User: How does a small protein grip a site where greasy side chains, exposed backbone and charged groups sit side by side, and every polar group it buries needs a partner? The target is a DUF1850 domain-containing protein from Nocardiopsis, and the binder is a 64-residue minibinder.

Target: MATVPALRVIDDGTVIGHLPLAEGETLTVAYVHSIDGLPIEEDLTVRDGRLVAESTRSVQYGAGMGQIPGEGEARADGEWWVVDAMDRDVGAEMVLRPGSAAVDHRLRTSDAEVRLSPCLTAHRVVVAPVRVSTLQSLLGRAPRPEC

Starting binder: MSKAREVYEDFKRSLIGNPPDPDPDVYGFDLDDPEDLRLWRELLKIFFGAKMAERIVEEALRAR

Backbone model:
């Protein structure tokens, strides 16, 4: 049976949908740095069934984020501070605890953007790379959290 | 395991895409509980660095 890659999204143990993710495509976790109100984006890919953190972007003049020493190649790019080539193995799943509406955590792929914070603040949200049947992919739905 | 400890461990598991909201009440950290305060301070240090973490903790404690 043919299968295609996707990201399964689980809210406190309940599957709430799937995000298609073609080979070579990027999952972006996007949010607002709650201290300075400026955007932050973090890019991941899937390799061999595992999530890998590839890069981050934040505003150079903002509050900044903690940094793991030796991870990636940092540079200024206009007003952005970019860390590339991180190559950090996150594992078979990523666990998120979305912040409040002010933080506005979102999951983004080329096909969709899912807002986590409005309805899933503080929930244990799991994102896991999986393979699903082509039929399931055609019939399945992206997560649409509602509250 | 306490609720605060569970939240702490979840943040530590994935150190990307998931910085804590600086409001400890979002996640249920009780800053009157010494262990909750310790876990909260440690999380903030991991994600925001020591200097910013102490600022956030000081402001949260002052507001109480």
């Amino acid at each position: 049976m043919a299968t295609v890659p996707a990201l399964r999204v689980i809210d406190d143990g309940t599957v709430i949908g799937h995000l298609p993710l073609a080979e070579g495509e990027t999952l972006t976790v996007a949010y607002v740095h709650s201290i300075d109100g400026l955007p932050i984006e973090e890019d991941l890919t899937v390799r061999d069934g595992r999530l890998v953190a590839e890069s981050t972007r934040s505003v150079q003049y903002g509050a900044g984020m903690g940094q793991i020493p030796g991870e990636g190649e940092a540079r200024a790019d206009g007003e952005w501070w970019v860390v590339d080539a991180m190559d950090r193995d996150v594992g078979a799943e990523m666990v998120l605890r979305p912040g409040s509406a002010a933080v506005d955590h979102r999951l983004r792929t080329s096909d969709a953007e899912v807002r986590l914070s409005p309805c899933l603040t503080a929930h244990r949200v799991v994102v896991a790379p999986v393979r699903v049947s082509t039929l399931q992919s055609l019939l399945g739905r992206a997560p649409r959290p509602e509250c | 395991m306490s609720k605060a400890r569970e939240v702490y461990e979840d943040f530590k598991r994935s150190l990307i895409g998931n910085p804590p909201d600086p409001d400890p009440d979002v996640y249920g950290f009780d800053l009157d509980d010494p262990e909750d305060l310790r876990l909260w301070r440690e999380l903030l240090k991991i994600f925001f660095g020591a200097k910013m973490a102490e600022r956030i903790v000081e402001e949260a404690l002052r507001a109480r």

Expert: It has to match both shape and polarity, here mainly through its first helix and the following loop. All structures and effects on binding discussed here are computed predictions, not measurements.

User: Binder P19, in that loop, rests against target Y31 and M65. After P19D, is binding more or less avid?

Expert: More avid, the prediction suggests. Aspartate sits against target Y31, H33 and S34 and hydrogen bonds to the side chain and backbone of S34. These bonds, which proline's side chain cannot make, probably outweigh several lost elsewhere. P19D joins the incumbent, the best design so far.

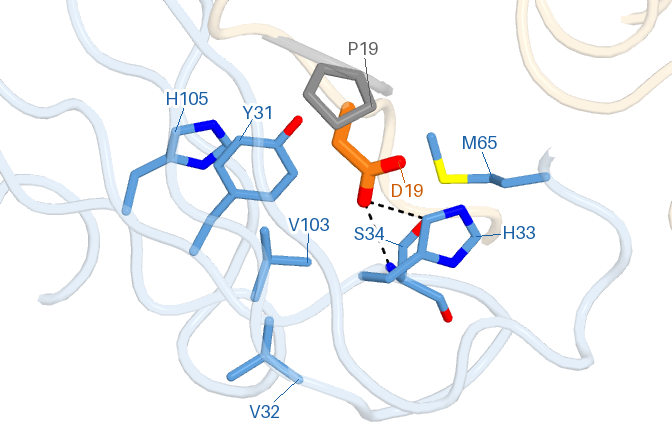
P19D near target Y31, H33 and S34, with the old side chain gray, the new orange and target residues blue. Dashes in these pictures mark polar contacts in a single prediction; some don't hold up in repeat predictions, and the text doesn't count them.

User: Binder V26 grazes target S100, T121 and A122. If the incumbent acquires V26S, which way does binding move?

Expert: Probably nowhere; the prediction stays flat. Serine also just brushes target T121 and A122, so this loop position seems to contribute little. Valine stays.

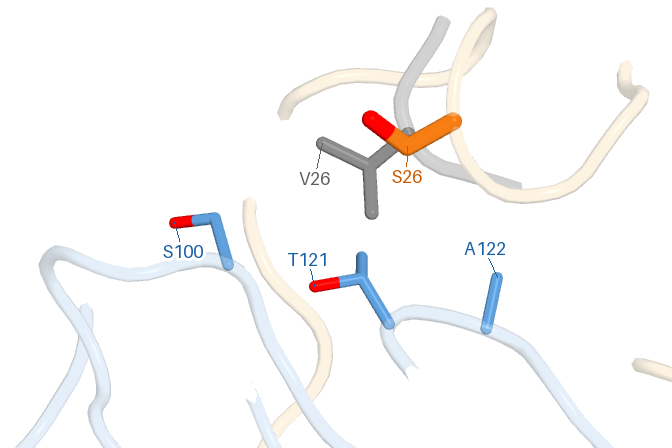
V26S beside target S100, T121 and A122.

User: Binder D10, in the first helix, lies against target V95, R97 and R124, salt bridging both arginines. Does D10E help, hurt or do neither?

Expert: It is predicted to hurt badly. Glutamate keeps both salt bridges but no longer packs against target V95 or R97. Its extra methylene presumably spoils a close fit.

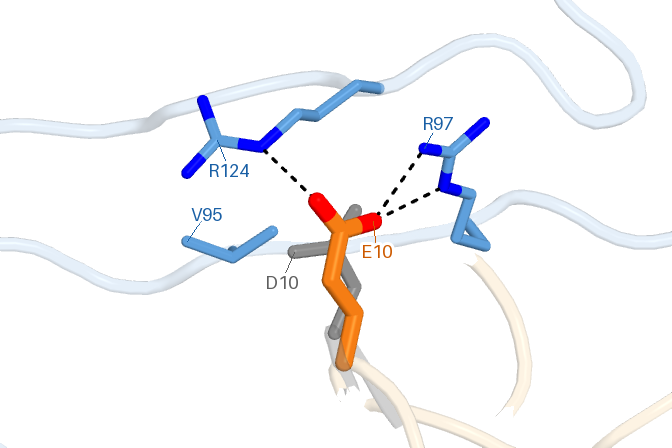
D10E with target V95, R97 and R124.

User: The backbone of binder G17 hydrogen bonds to target E42 and H105. Should I expect G17S to leave binding intact or change it?

Expert: Expect a change for the worse. Serine touches target V29 and adds a bond to E42, but the H105 bond disappears. The loop may need glycine's small size or backbone freedom.

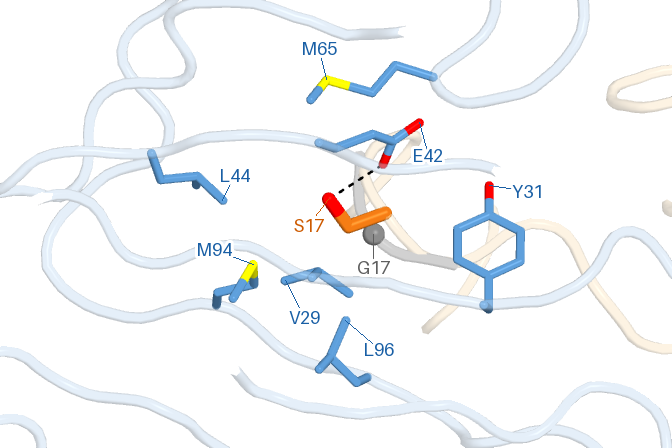
G17S near target V29, Y31 and E42.

User: Binder I16 nestles against target A53 and R88. Does I16R do anything to binding?

Expert: Yes, it weakens predicted binding. Arginine reaches away to target E71, forming a salt bridge, and to M86, while binder D19 loses its bond to the target's S34 backbone. The long, charged side chain may unsettle the loop.

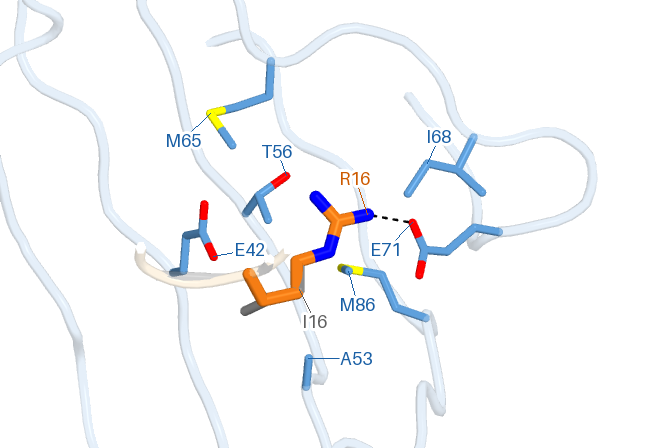
I16R among target A53, E71 and M86.

User: And after I16L at the same spot, is binding more or less avid?

Expert: Apparently neither; predicted binding looks unchanged. Leucine contacts target E42, L44 and A53, plausibly trading one modest packing arrangement for another. The incumbent keeps isoleucine.

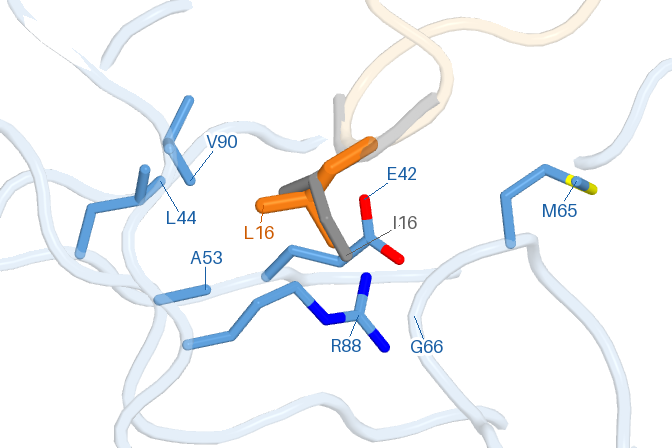
I16L among target E42, L44, A53 and R88.

User: Binder S14 only skims target V90, M94 and V95. Which way would S14N move binding?

Expert: Upward, by the prediction. Asparagine hydrogen bonds to the backbone of target V95, a bond serine makes in the starting design but lacks in the incumbent. The longer amide probably reaches that strand more easily. S14N is carried forward.

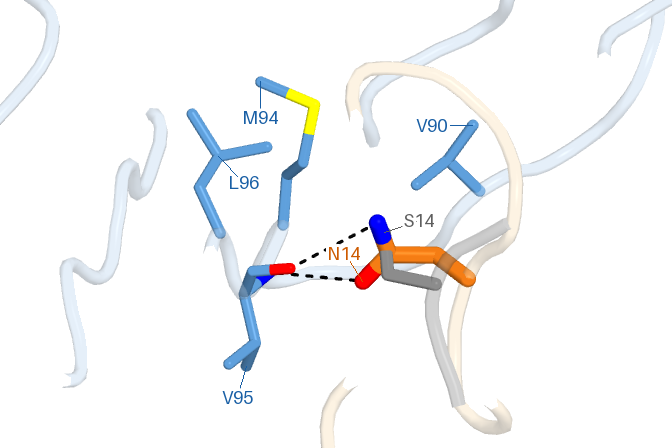
S14N beside target V90, M94 and V95.

User: Binder V26 lies just within reach of target T121 and A122. How would you rate V26L?

Expert: It hurts, as modelled. Leucine settles onto both target residues, but binder N14 loses its bond to the target's V95 backbone. Since serine is tolerated, added bulk here may nudge the binder away from better contacts.

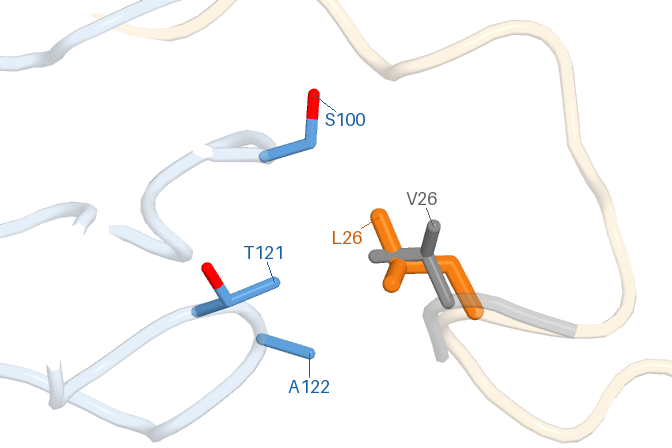
V26L beside target T121 and A122.

User: Binder I16 now touches target L44, A53, R88 and V90. Should I16S leave binding intact or change it?

Expert: Expect it to stay about intact. Serine hydrogen bonds to target E42 and R88, which may make up for the lost packing. This hollow apparently accepts a small polar residue too, but isoleucine remains.

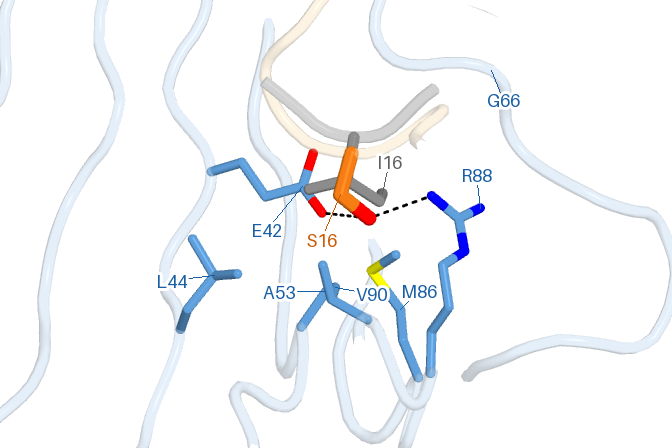
I16S among target E42, L44, A53 and R88.

User: Binder L37, in the second helix, has no lasting contact with the target. Does L37R do anything at all?

Expert: Yes, it strengthens predicted binding. Arginine makes no lasting contact either, so the interface offers no explanation. L37R joins P19D and S14N in the incumbent.

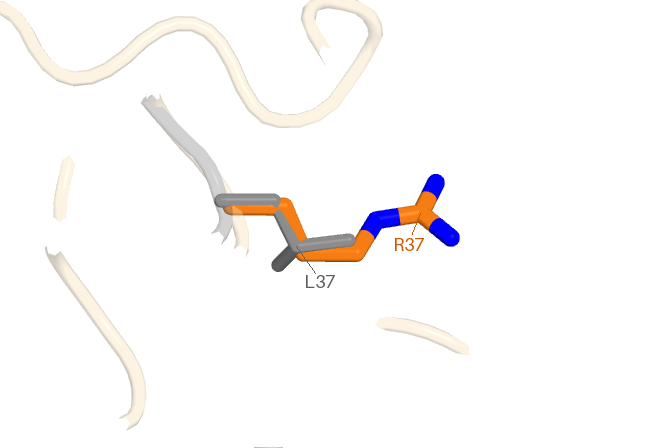
L37R, with no target residue close enough to be drawn.

User: Binder D10 still pairs with target R97 and R124. After D10N, is binding more or less avid?

Expert: Less avid, the prediction says. Asparagine keeps the packing against target V95 and R97 and hydrogen bonds to R97, but both salt bridges go. Alongside the glutamate result, this suggests that charge and length both matter.

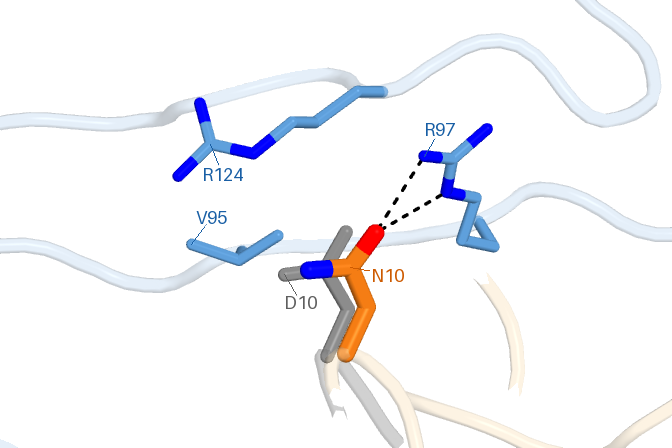
D10N with target V95, R97 and R124.

User: Binder V7, in the first helix, hardly reaches target R97. Where would V7F send binding?

Expert: Steeply downward, as computed. The ring presses on target R97 and A122. It may crowd an arginine that binder D10, F11 and N18 already engage, so extra contact need not mean a better fit.

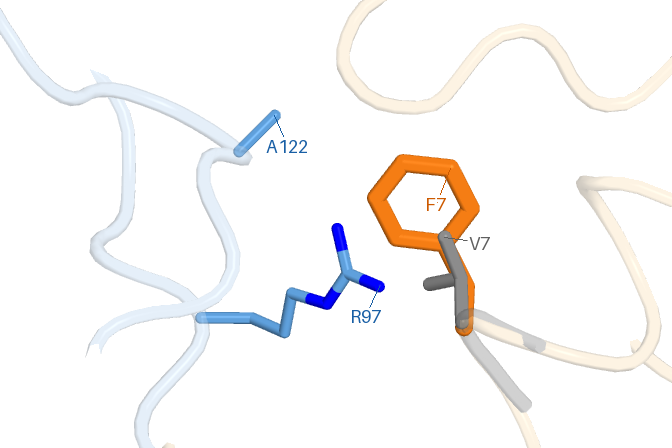
V7F beside target R97 and A122.

User: Binder P22 leans on target I35. Is P22H helpful, harmful or neutral?

Expert: Harmful, in the prediction. Histidine touches target S34 and I35 and hydrogen bonds to S34, while binder D19 loses its hold on the target's H33 and S34 backbone. The newcomer may compete with D19 for that loop.

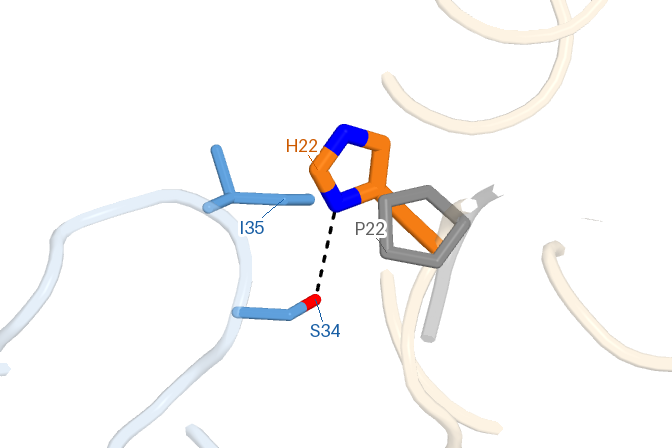
P22H beside target S34 and I35.

User: Should I expect P22G, which removes that same proline, to change binding?

Expert: Expect it to leave binding about intact. Glycine only brushes target S34, so proline's ring and its contact with target I35 seem dispensable. Histidine's trouble is more likely what it adds. Proline stays.

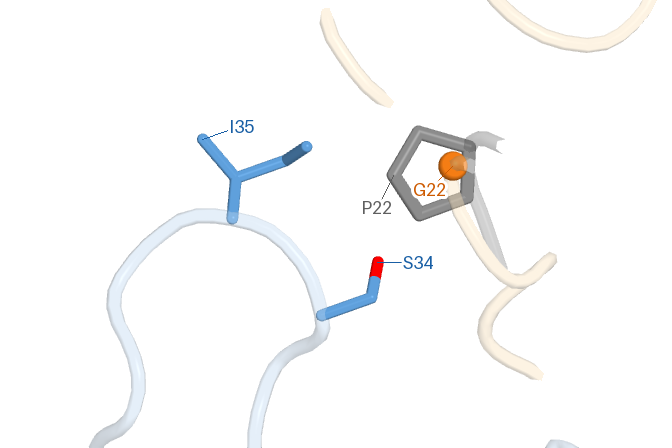
P22G beside target S34 and I35.

User: Binder N14 hydrogen bonds to the backbone of target V95. Does N14D do anything to binding?

Expert: Yes, it greatly weakens predicted binding. Aspartate loses the bond and merely grazes target V90. It lacks asparagine's donor group, and probably leaves an unpaired charge beside a greasy strand.

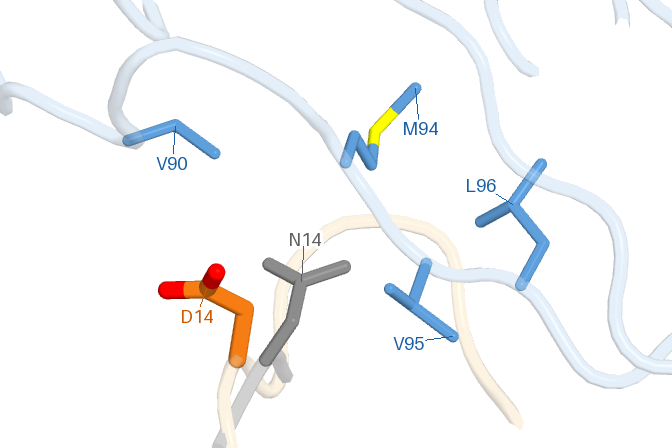
N14D beside target V90, M94 and V95.

User: Binder D10 retains its contacts with target V95, R97 and R124. After D10E in the present incumbent, is binding more or less avid?

Expert: Much less avid, by prediction, as before. Both salt bridges survive, but packing against target R97 goes, as does binder N14's bond to the target's V95 backbone. Again the longer side chain seems to misalign the partners.

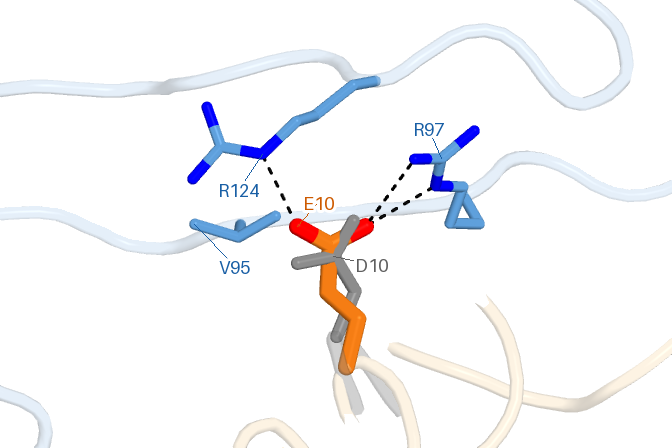
D10E in the updated binder, with target V95, R97 and R124.

User: Binder F11, in the first helix, lies against target R97. Which way would F11L move binding?

Expert: Downward, most likely, going by the prediction. Leucine still touches target R97, but a flat aromatic ring may suit arginine better. Binder I16 also slips off target L44 and V90.

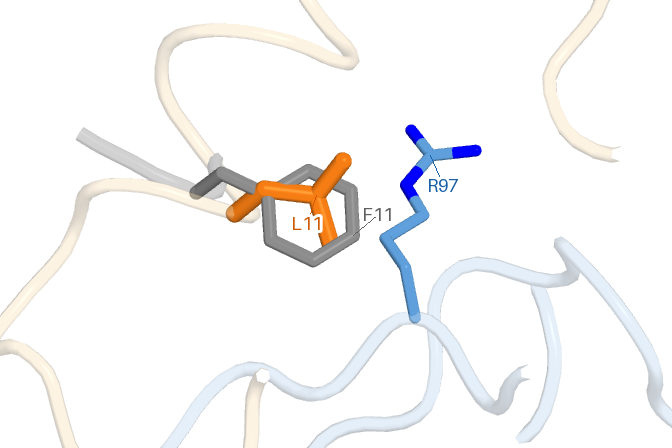
F11L beside target R97.

User: Binder N18 hydrogen bonds to the backbone of target V95 and R97 and rests on L96. How does N18Y rate?

Expert: It is predicted to hurt severely. Tyrosine keeps the target V95 bond and L96 contact but loses the R97 bond. A compact amide can both donate and accept bonds along a strand, which the bulky ring presumably cannot imitate.

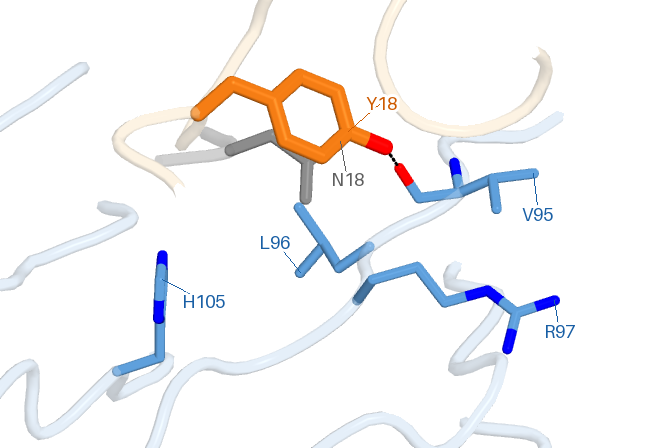
N18Y with target V95, L96 and R97.

User: Binder I16 still sits against target L44, A53, R88 and V90. Should I16L leave this incumbent's binding intact or change it?

Expert: Expect a change for the worse, although the same mutation looks neutral in the earlier step. Leucine again contacts target E42, L44 and A53, giving up R88 and V90. Isoleucine may have more to lose now, but serine's tolerance means lost packing cannot fully explain it.

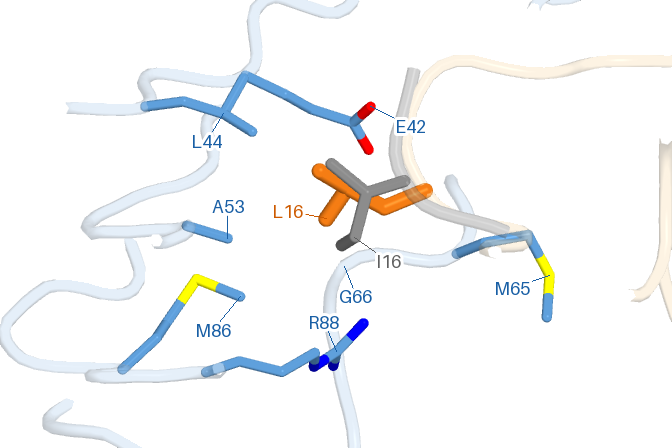
I16L in the updated binder, among target E42, L44, A53 and R88.

User: Which design comes out best, and what does this target want?

Expert: The best carries S14N+P19D+L37R and is predicted to bind far better than the start, with a confidently modelled interface.

Final binder: MSKAREVYEDFKRNLIGNDPDPDPDVYGFDLDDPEDRRLWRELLKIFFGAKMAERIVEEALRAR

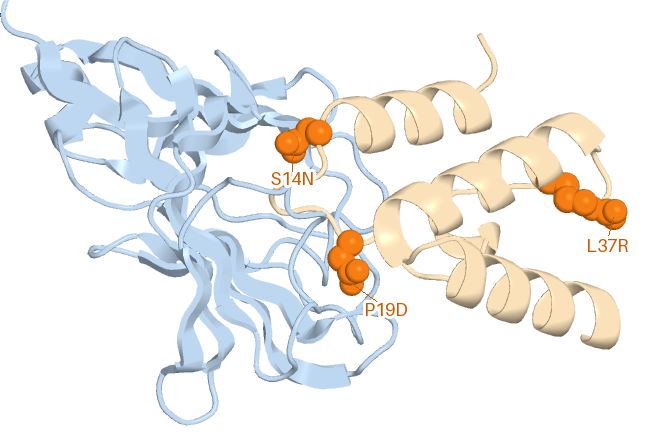
The final complex, target pale blue and binder pale orange, with side chains that differ from the start as orange spheres.

The predictions favor precisely placed polar groups. Target R97 and R124 want a short acid at binder position 10, with aromatic F11 alongside R97. The target backbone from V95 to R97 suits asparagines at binder 14 and 18. Target S34 suits aspartate at binder 19, and glycine at binder 17 lets the backbone meet target E42 and H105. Binder 16 does well with isoleucine or serine, and arginine at binder 37 is favored for reasons the contacts leave open.

The predictions disfavor lengthening or neutralizing binder D10, an acid at 14, arginine and possibly leucine at 16, and larger side chains at 7, 17, 18, 22 and 26, even when they add contacts.